Scientist: The target is the thiopeptide-type bacteriocin biosynthesis domain-containing protein from Bacteroidota, possibly just one domain of it.
Target sequence: MSPTSYQLLHSAILDDKDTAMNKSRSSFFSQLFYSKPLTFAAMEPRSWLSYHLYPQETLDVFLIRGLRPFMEQYVWPKQGARAFFIRYHDEQGEHVRLRLNALSEEWMQAIPETVQEWFAQRSVIREVAYHASSDLFRTPDGLYWAEEHFHLSSRVVLERMYATYTYGDALFDALRLHVIAAYAAGWSREQGANYFGRLCDRWAPLFIVPTKTSNGTPEHWVEDLKTAFEDAFRPQQEEIRFAVVELWESLHKSRFDTQQPEWLRWLRGSELIFKQLGESLEPALPSLIHLTNNRLGVTNADEVYLAYILSKAL
Starting binder, the first current lead: FDFDDEDNKERIARKAKEEGMSVDDFVKHLKNPLDYSSKKYKKELSDKEIKEILNEDILIFLGF

Here is the predicted structure of the unmutated complex.
């Protein structure tokens, strides 16, 4: 076997970190207060293994029966391991793009064979270099915490999905996740509503493709779209507003972490990540919202509708 | 956003096919929101700020 395909992918970063960690363990207490440079090394860009997985089943079935069990067995129990996915479509079809990283060099060396063995019966597997062309995150720190959010978001979405999970369930979960995210950002309800109203205004003329019969100026067909959104929302308006307010009020209570620990994971993880992003939060947040909607399978049109609903319900 | 860049052209073509549009019509669609946002937010944001926001949203929509 050629050593090049595995060793080149991971050797520069993981070997250095493993060596530094061994040294840190031998002088742990004396270095905690005086070894700030070691914490800066943890902010170096991560080298992700990247796979495009083309399943023989629907993406939802693949996520529930293929990907989630893989995450449960090989990623989530392993300290320092991270994984995220996105949904995509290209000329070869519908697929999942899976990205994997861990601090453990042993894990990084072993996981490619595990991926092949785990997914071979369910999908065509292609190893494809990950291009973090995310100028949207601007800095190494911004990219790092965005990637932490990708991991958190991927886990929470997979924890929510189950055999009878419908698209309607996904829409309601997206709504809940974004309400919690607004709270985690430290916003008032009014600040959250204003944010999502602006997001709706930004995305409507872009994410919604007009029909040929309504192909006028953006002002014309966007106003028609908002009227359609209001008509769709009105029958459910009071129920949705009640659910959103009840969720918002529950976030102040010490017992929010009821029987569904994934909601607490989302709240606490979002609070940490958003605090670490600081001034980078606002430019990053549209991407973080979009990618969470993508993981849930929410369409671009329904992302705009969710932003409209949130602007009216918060 | 550089509509003439080869990587951008490839993503545009893929998204246009997904939306059931010709590439020319889809490029026109991607440019329409600049006019909308300029008129709606001209009192709050500069033309440069609006263009930067739109370019970022195009990147999100195209899957960058």
């Amino acid at each position: 076997m050629s050593p090049t395909s595995y060793q080149l992918l991971h050797s520069a970063i993981l070997d250095d970190k493993d060596t530094a960690m061994n040294k840190s363990r031998s002088s742990f207490f004396s270095q905690l207060f005086y070894s700030k440079p070691l914490t800066f090394a943890a902010m170096e860009p991560r080298s992700w293994l990247s796979y495009h997985l083309y399943p023989q089943e629907t993406l939802d079935v693949f996520l529930i029966r293929g990907l989630r069990p893989f995450m449960e067995q090989y990623v989530w129990p392993k300290q320092g391991a991270r994984a995220f996915f996105i949904r995509y479509h290209d000329e070869q079809g519908e697929h999942v793009r899976l990205r994997l990283n861990a601090l453990s060099e042993e894990w990084m060396q072993a996981i490619p064979e595990t991926v092949q063995e785990w997914f071979a019966q369910r999908s065509v597997i292609r190893e494809v270099a990950y291009h973090a062309s995310s100028d949207l995150f601007r800095t190494p720190d911004g990219l790092y915490w965005a990637e932490e959010h990708f991991h958190l978001s991927s886990r929470v979405v997979l924890e929510r999905m189950y055999a009878t999970y419908t698209y309607g369930d996904a829409l309601f979960d997206a709504l809940r996740l974004h309400v919690i995210a607004a709270y985690a950002a430290g916003w008032s309800r009014e600040q959250g509503a204003n944010y999502f109203g602006r997001l709706c205004d930004r995305w409507a003329p872009l994410f919604i493709v007009p029909t040929k019969t309504s192909n006028g100026t953006p002002e014309h067909w966007v106003e028609d779209l908002k009227t359609a959104f209001e008509d769709a929302f009105r029958p459910q308006q009071e129920e949705i507003r009640f659910a959103v307010v009840e969720l918002w009020e529950s976030l102040h209570k010490s017992r929010f972490d009821t029987q569904q620990p994934e909601w607490l994971r989302w709240l606490r993880g979002s609070e940490l990540i958003f605090k670490q992003l600081g001034e980078s939060l606002e430019p990053a947040l549209p991407s973080l919202i979009h990618l969470t909607n993508n993981r849930l399978g929410v369409t671009n049109a329904d992302e705009v509708y969710l932003a409209y609903i949130l602007s009216k319900a918060l | 956003f550089d509509f003439d860049d080869e990587d951008n052209k490839e993503r545009i073509a893929r998204k246009a096919k997904e939306e059931g549009m010709s590439v020319d019509d889809f490029v026109k669609h991607l440019k329409n929101p600049l006019d909308y946002s300029s008129k709606k937010y001209k009192k709050e944001l500069s033309d440069k700020e609006i263009k930067e926001i739109l370019n970022e949203d195009i990147l999100i929509f195209l899957g960058f």
Every structure and every binding outcome we discuss is a computer model's prediction, not a measurement.

Scientist: With Asn32Glu + Phe61Arg, on helices 2 and 3 of the binder, is binding to the target tightened or loosened?

Colleague: Loosened, by the look of it, and the predicted loss is large, so the starting design stays the current lead. There, the binder's Asn32 lies against the target's Pro218, while Phe61 packs against Leu206, Phe207 and Asn300. With both changes the model settles on no reliable placement, so the new side chains have no contacts to read. Arginine's charge probably suits the greasy surroundings of position 61 poorly, but the pair can't be separated.

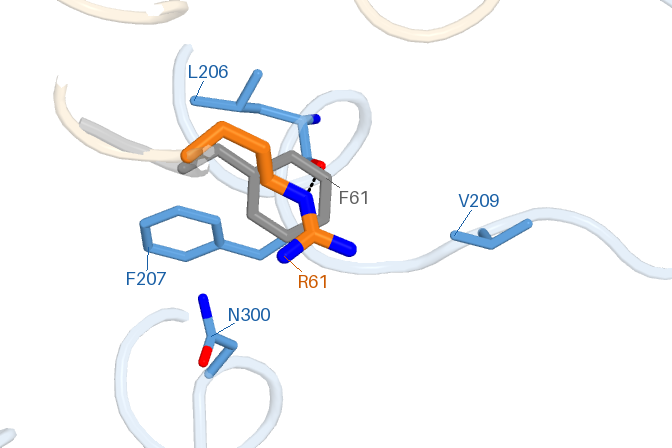
Close-up of Phe61Arg, with the old side chain gray, the new one orange and the target's Leu206, Phe207, Val209 and Asn300 blue. In every panel, a dashed line is a polar contact in that particular model; the text counts only contacts that most of the models share.

Scientist: Can the Leu62Met variant, changed near the end of helix 3, out-bind the current lead?

Colleague: No, it falls far short in the prediction, and the lead is unchanged. Leu62 only grazes the target's Tyr88, and the methionine version has no dependable modelled pose. Both side chains are hydrophobic and similar in size, so the contacts don't explain so large a drop.

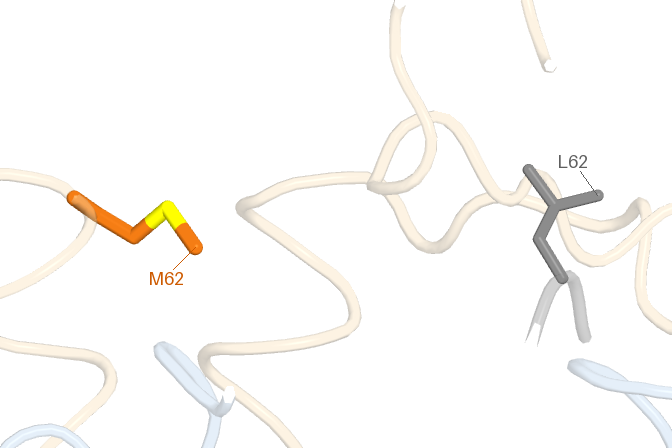
Close-up of Leu62Met, the variant laid onto the earlier design's pose, with no target residue near enough to be drawn.

Scientist: I would like to ask, if you don't mind, whether Ile60Gln, also on helix 3, is bad news for the binding of the binder.

Colleague: Yes, it's bad news: predicted binding is far weaker, and the lead stays put. In the lead, Ile60 packs against the target's Phe207, Pro286, Ser287 and His290. Glutamine leaves the model without a trustworthy pose. This is a single change, so the loss belongs to it, and a likely reason is that a polar side chain is a poor substitute for a greasy one beside Phe207 and Pro286.

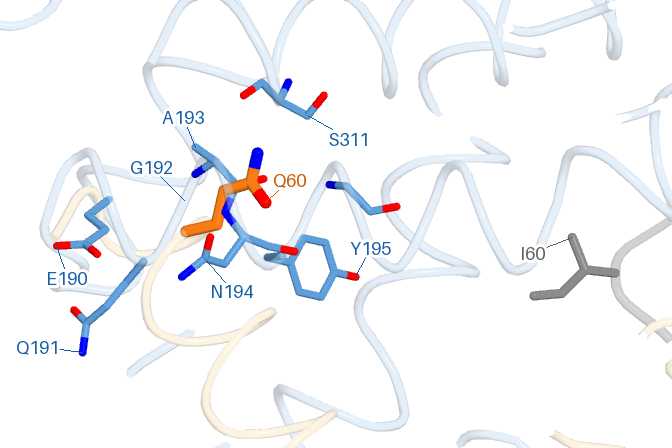
Close-up of Ile60Gln, the variant laid onto the earlier design's pose, with the target's Glu190 to Tyr195, Gly197 and Ser311 drawn.

Scientist: With Arg14Asp, on helix 1, is binding to the target tightened or loosened?

Colleague: Tightened, by the look of it. The variant is predicted to bind better and becomes the current lead. Arg14 hydrogen-bonds to the target's Tyr88 and packs on it; Asp14 does both and also touches Asp90. Elsewhere, the backbone of the binder's Ile60 gains a hydrogen bond to His290. Yet Asp14 also sits close to Glu91, which has the same negative charge, so the contacts only partly account for the gain.

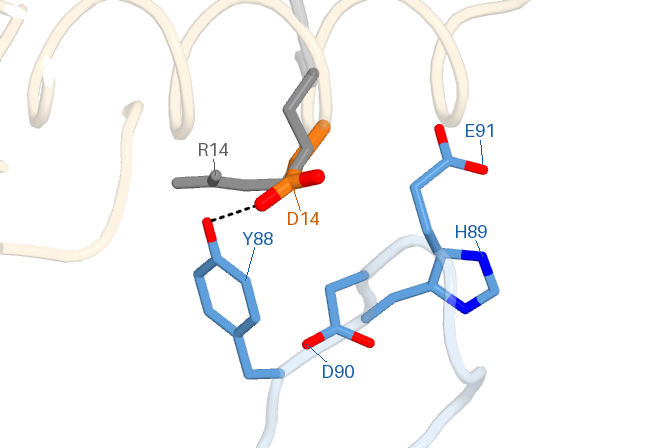
Close-up of Arg14Asp, with the target's Tyr88, His89, Asp90 and Glu91 drawn.

Scientist: Can the Lys17Glu + Leu30His variant, changed on helices 1 and 2, out-bind the current lead?

Colleague: No, it falls short by a wide margin in the prediction, and the Asp14 design remains the lead. Lys17 forms a salt bridge with the target's Glu91, and Leu30 just brushes Leu206. The variant yields no firm pose. Glutamate at 17 would replace an attraction to Glu91 with a repulsion, which may well contribute, though histidine's share is unknown.

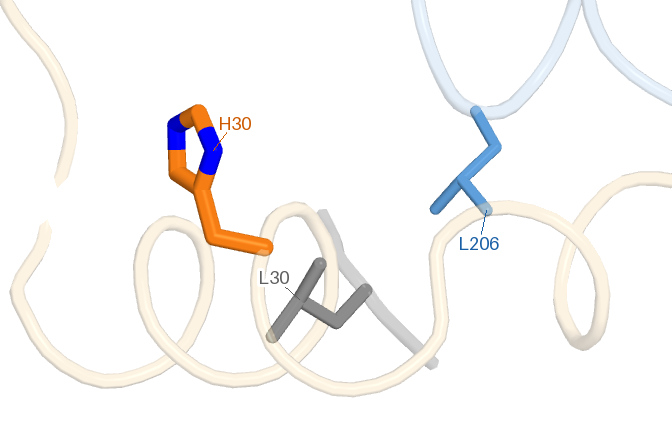
Close-up of Leu30His, the variant laid onto the earlier design's pose, with the target's Leu206 drawn.

Scientist: I would like to ask, if you don't mind, whether Lys17Leu + Tyr36Arg, again on helices 1 and 2, is bad news for the binding of the binder.

Colleague: Yes, it's bad news, with a large predicted loss, and the variant is dropped. Lys17 has its salt bridge with Glu91 to lose, and Tyr36 lies against the target's Pro205, Pro218 and Glu219. No convincing pose comes back. Uncharged leucine cannot pair with Glu91, which is one plausible cause, but the arginine came in alongside it and neither can be blamed alone.

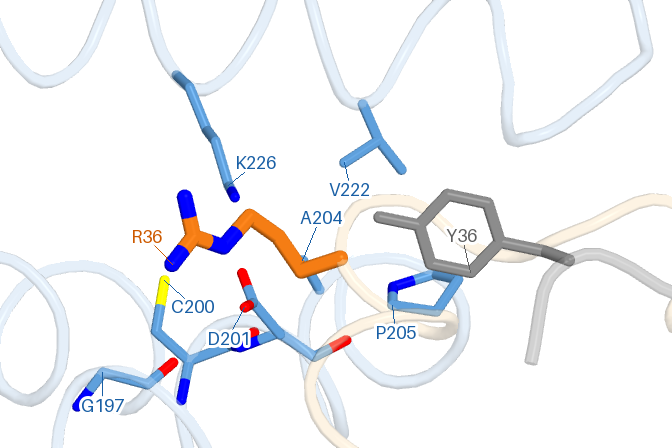
Close-up of Tyr36Arg, the variant laid onto the earlier design's pose, with the target's Gly197, Cys200, Asp201, Ala204, Pro205, Val222 and Lys226 drawn.

Scientist: With Tyr36Lys + Ile60Phe, on helices 2 and 3, is binding to the target tightened or loosened?

Colleague: Loosened, by the look of it, and by a lot in the prediction; the lead holds. This time the new contacts are visible. Lys36 keeps Pro218 but loses Pro205 and Glu219. Phe60 keeps Pro286, Ser287, His290 and the backbone hydrogen bond, and adds Trp203 and Phe207. The binder's Glu56 also gains a salt bridge with Arg202, while Asp14 loses Tyr88. The poorer packing of lysine at 36 is a possible reason, but the pair doesn't prove it.

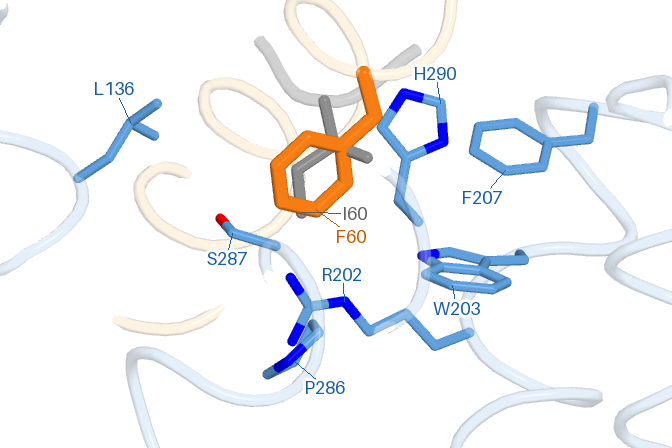
Close-up of Ile60Phe, with the target's Leu136, Arg202, Trp203, Phe207, Pro286, Ser287 and His290 drawn.

Scientist: Can the Leu30Phe + Ile53Val variant, also on helices 2 and 3, out-bind the current lead?

Colleague: No, it falls far short by prediction, and nothing is carried forward. Leu30 has its light touch on Leu206, and Ile53 packs on the target's Arg202. The variant has no pose worth reading. All four side chains are hydrophobic, and the contacts don't say which change does the harm.

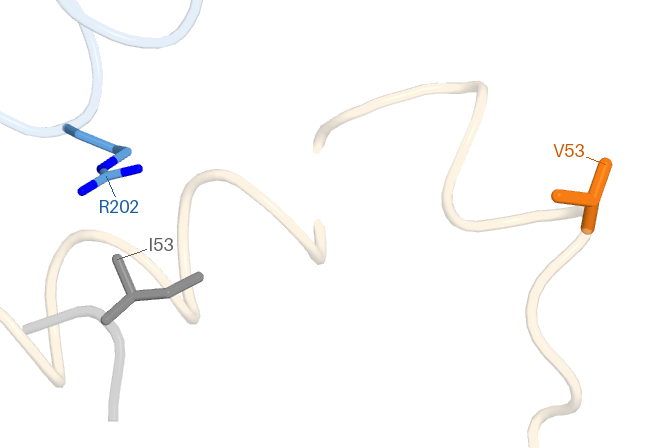
Close-up of Ile53Val, the variant laid onto the earlier design's pose, with the target's Arg202 drawn.

Scientist: I would like to ask, if you don't mind, whether Asp14Glu + Phe61Arg, on helices 1 and 3, is bad news for the binding of the binder.

Colleague: Yes, it's bad news, and predicted binding drops sharply, so Asp14 and Phe61 both stay. Asp14 holds Tyr88 and touches Asp90; Phe61 packs on Leu206, Phe207 and Asn300. Again the model commits to no pose. Arg61 has now appeared in two failing pairs, which fits a charged group being unwelcome there, but Glu14 could share the blame.

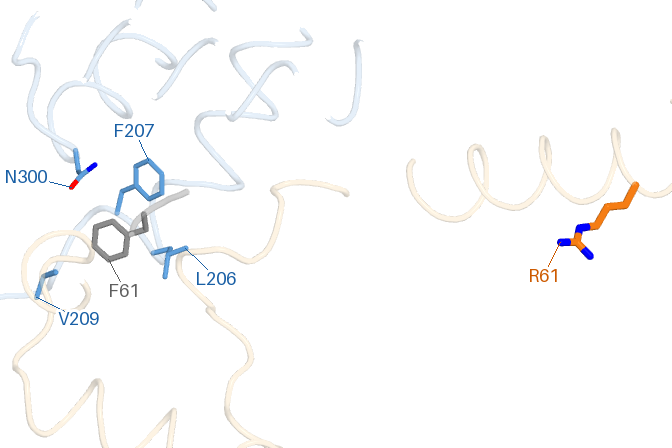
Close-up of Phe61Arg, the variant laid onto the earlier design's pose, with the target's Leu206, Phe207, Val209 and Asn300 drawn.

Scientist: With Glu18Tyr + Ile53Met, on helices 1 and 3, is binding to the target tightened or loosened?

Colleague: Tightened, by the look of it: predicted binding improves, and both changes enter the current lead. Glu18 only skims the target's His89, whereas Tyr18 packs on it. Met53 stays on Arg202, as Ile53 did. Around them, Glu56 gains a salt bridge with Arg202 and Phe64 reaches Tyr88, though Asp14's hydrogen bond to Tyr88 and Asn32's contact with Pro218 are lost. The aromatic contact with His89 may help, but the gain belongs to the pair.

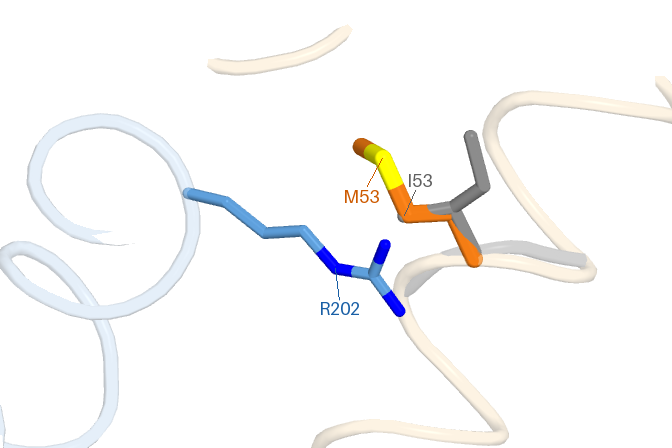
Close-up of Ile53Met, with the target's Arg202 drawn.

Scientist: Can the Ala13Lys + Lys40Tyr variant, on helices 1 and 2, out-bind the current lead?

Colleague: No, it falls short; the prediction is plainly worse, and the lead stands. Ala13 has no steady contact, and Lys13 merely grazes Glu91. Lys40 has a salt bridge with the target's Asp201, but Tyr40 hardly meets that residue. Lys39 also loses its salt bridge with Glu219, and Tyr36 its contact with Pro218, while Leu34 gains Pro218. Losing charge pairing is a reasonable explanation, with the usual caution about two changes at once.

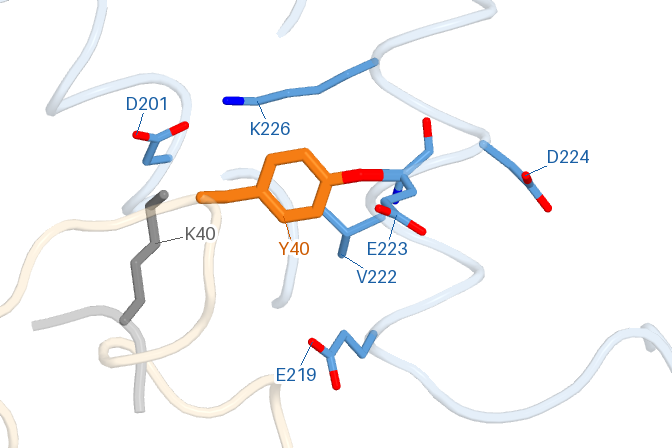
Close-up of Lys40Tyr, the old binder laid onto the new pose, with the target's Asp201, Glu219, Val222, Glu223, Asp224 and Lys226 drawn.

Scientist: I would like to ask, if you don't mind, whether Tyr41Asp, on helix 2, is bad news for the binding of the binder.

Colleague: Yes, it's bad news: binding is predicted to be plainly worse, and Tyr41 stays. The tyrosine lightly touches the target's Arg198, Asp201 and Arg202, while Asp41 makes no lasting contact. Nearby, Lys39 loses its salt bridge with Glu219 and Tyr36 lets go of Pro218 and Glu219. Leu34 gains Pro210 and Trp221, and Asp35 hydrogen-bonds to Trp221's backbone, apparently without making up the difference. Aspartate's smaller size may explain its lack of contact.

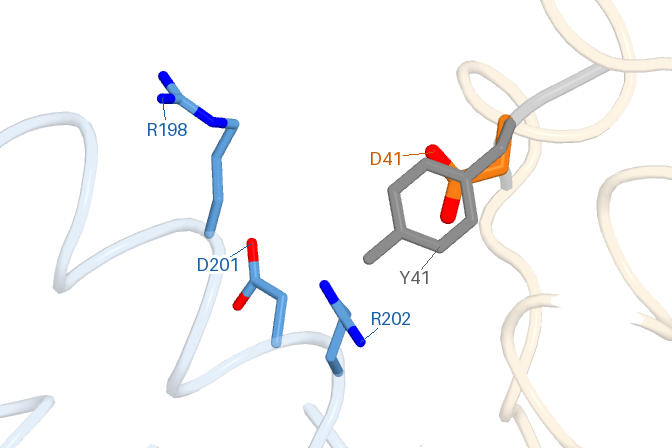
Close-up of Tyr41Asp, with the target's Arg198, Asp201 and Arg202 drawn.

Scientist: With Lys15Met + Leu30Gln, on helices 1 and 2, is binding to the target tightened or loosened?

Colleague: Loosened, by the look of it, with a large predicted loss and no change of lead. Lys15 hydrogen-bonds to the target's Asn300, and Leu30 skirts Leu206. The variant's pose is too uncertain to interpret. Methionine lacks lysine's charged, hydrogen-bonding group, so losing the link to Asn300 is a fair suspicion, though Gln30 may matter as well.

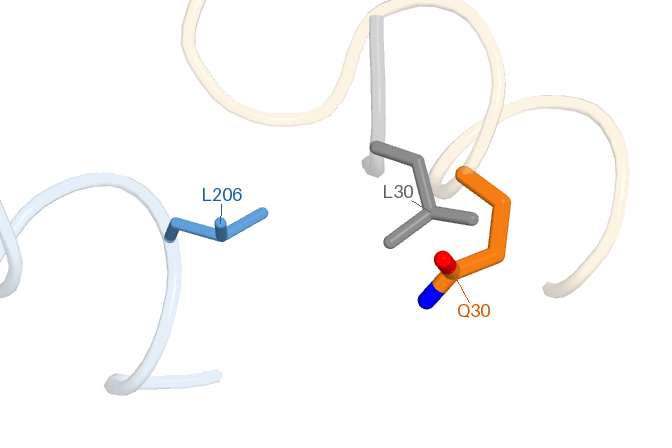
Close-up of Leu30Gln, the variant laid onto the earlier design's pose, with the target's Leu206 drawn.

Scientist: Can the Tyr41Trp variant, which keeps an aromatic ring on helix 2, out-bind the current lead?

Colleague: No, it falls far short in the prediction, and Tyr41 is retained. Tyr41 has only those light touches on Arg198, Asp201 and Arg202, and with tryptophan the model finds no settled pose. Tryptophan is bulkier, which might be awkward here, but the contacts themselves don't show why the loss is so large.

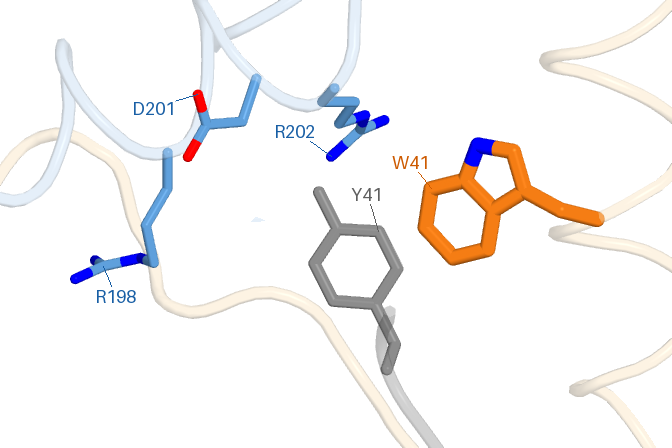
Close-up of Tyr41Trp, the variant laid onto the earlier design's pose, with the target's Arg198, Asp201 and Arg202 drawn.

Scientist: I would like to ask, if you don't mind, whether Pro33Gly + Phe61Leu, on helices 2 and 3, is bad news for the binding of the binder.

Colleague: No, it's good news: the variant is predicted to bind better, and both changes join the current lead. Pro33 packs on the target's Pro205 and Leu206, whereas Gly33 only skims them and Pro218. Leu61 keeps Phe207 and Asn300 but gives up Leu206. Asp14 regains its hydrogen bond to Tyr88, while Glu56 loses its salt bridge with Arg202 and Phe64 its contacts with Tyr88 and His89. Leucine at least keeps position 61 hydrophobic, but the contacts don't explain the improvement.

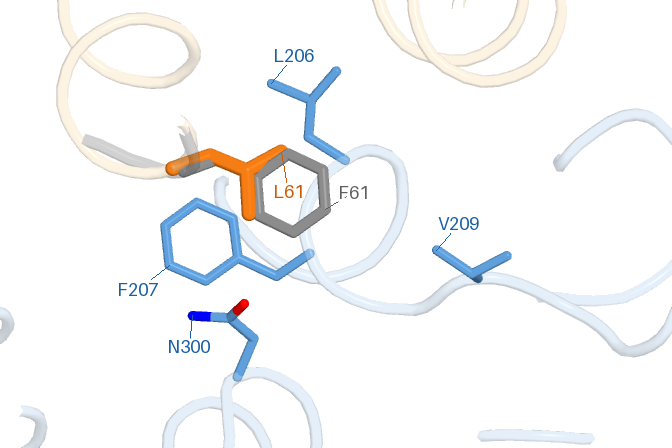
Close-up of Phe61Leu, with the target's Leu206, Phe207, Val209 and Asn300 drawn.

Scientist: With Tyr41Trp tried again, now on this new lead, is binding to the target tightened or loosened?

Colleague: Loosened, by the look of it, and again the predicted loss is large, so the lead keeps Tyr41. Instead of lightly touching Arg198, Asp201 and Arg202, Trp41 packs on the target's Ile208, Leu225, Ala228, Phe229, Ala301 and Tyr305 and hydrogen-bonds to Asp302. The binder as a whole sits differently. Tryptophan's large hydrophobic surface may favor that other placement, and its many contacts don't bring better predicted binding.

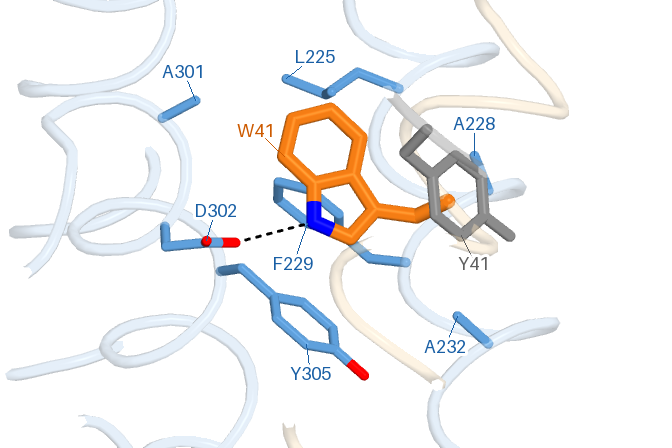
Close-up of Tyr41Trp, the old binder laid onto the new pose, with the target's Leu225, Ala228, Phe229, Ala232, Ala301, Asp302 and Tyr305 drawn.

Scientist: Which design is the overall best, then?

Colleague: The lead from the Pro33Gly + Phe61Leu variant. It carries Arg14Asp, Glu18Tyr, Pro33Gly, Ile53Met and Phe61Leu, and it is predicted to bind far better than the starting design.
Final binder sequence: FDFDDEDNKERIADKAKYEGMSVDDFVKHLKNGLDYSSKKYKKELSDKEIKEMLNEDILILLGF

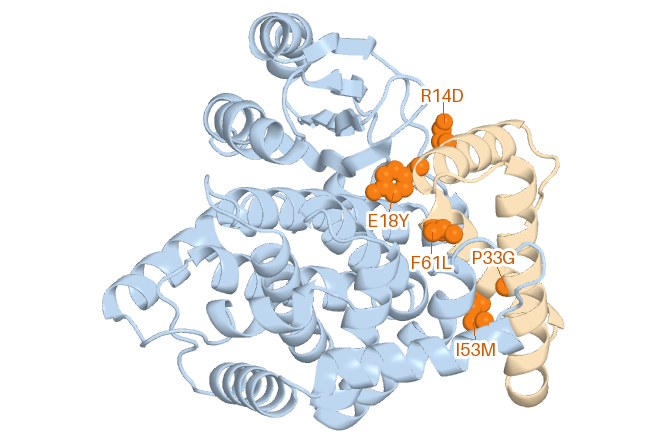
The whole final complex, with the target pale blue, the binder pale orange and the side chains that differ from the start shown as orange spheres.

Scientist: What does this target want from a binder?

Colleague: On helix 3, the predictions favor hydrophobic side chains facing Phe207, Pro286 and His290. Isoleucine at 60 is the best supported, since glutamine alone loses badly; phenylalanine there fails only in a pair. Position 61 accepts leucine in a winning pair, and arginine fails in two pairs. Leu62 is worth keeping, because even methionine loses. Met53, on Arg202, arrives in a winning pair. Acidic Glu56 and Asp57 face Arg138 and Arg202 in the final model, a sensible charge match, though neither was varied.

On helix 1, Asp14 beats arginine by itself, holding Tyr88. Tyr18 suits His89, with its credit shared. Lysines at 15 and 17 look worth keeping for Asn300 and Glu91, but each was replaced only alongside another change.

On helix 2, the predictions favor tyrosine at 41: aspartate and tryptophan each lose on their own. Tyr36 appears useful against Pro205 and Pro218, and Lys40 against Asp201, again on paired evidence. Leu30 is best left alone, as histidine, phenylalanine and glutamine all sit in failing pairs.

So the things to avoid are polar or charged groups in the greasy patch at 60 and 61, the loss of lysines that pair with acidic target residues, and extra bulk at 41. And a longer list of contacts is not, by itself, a sign of better predicted binding.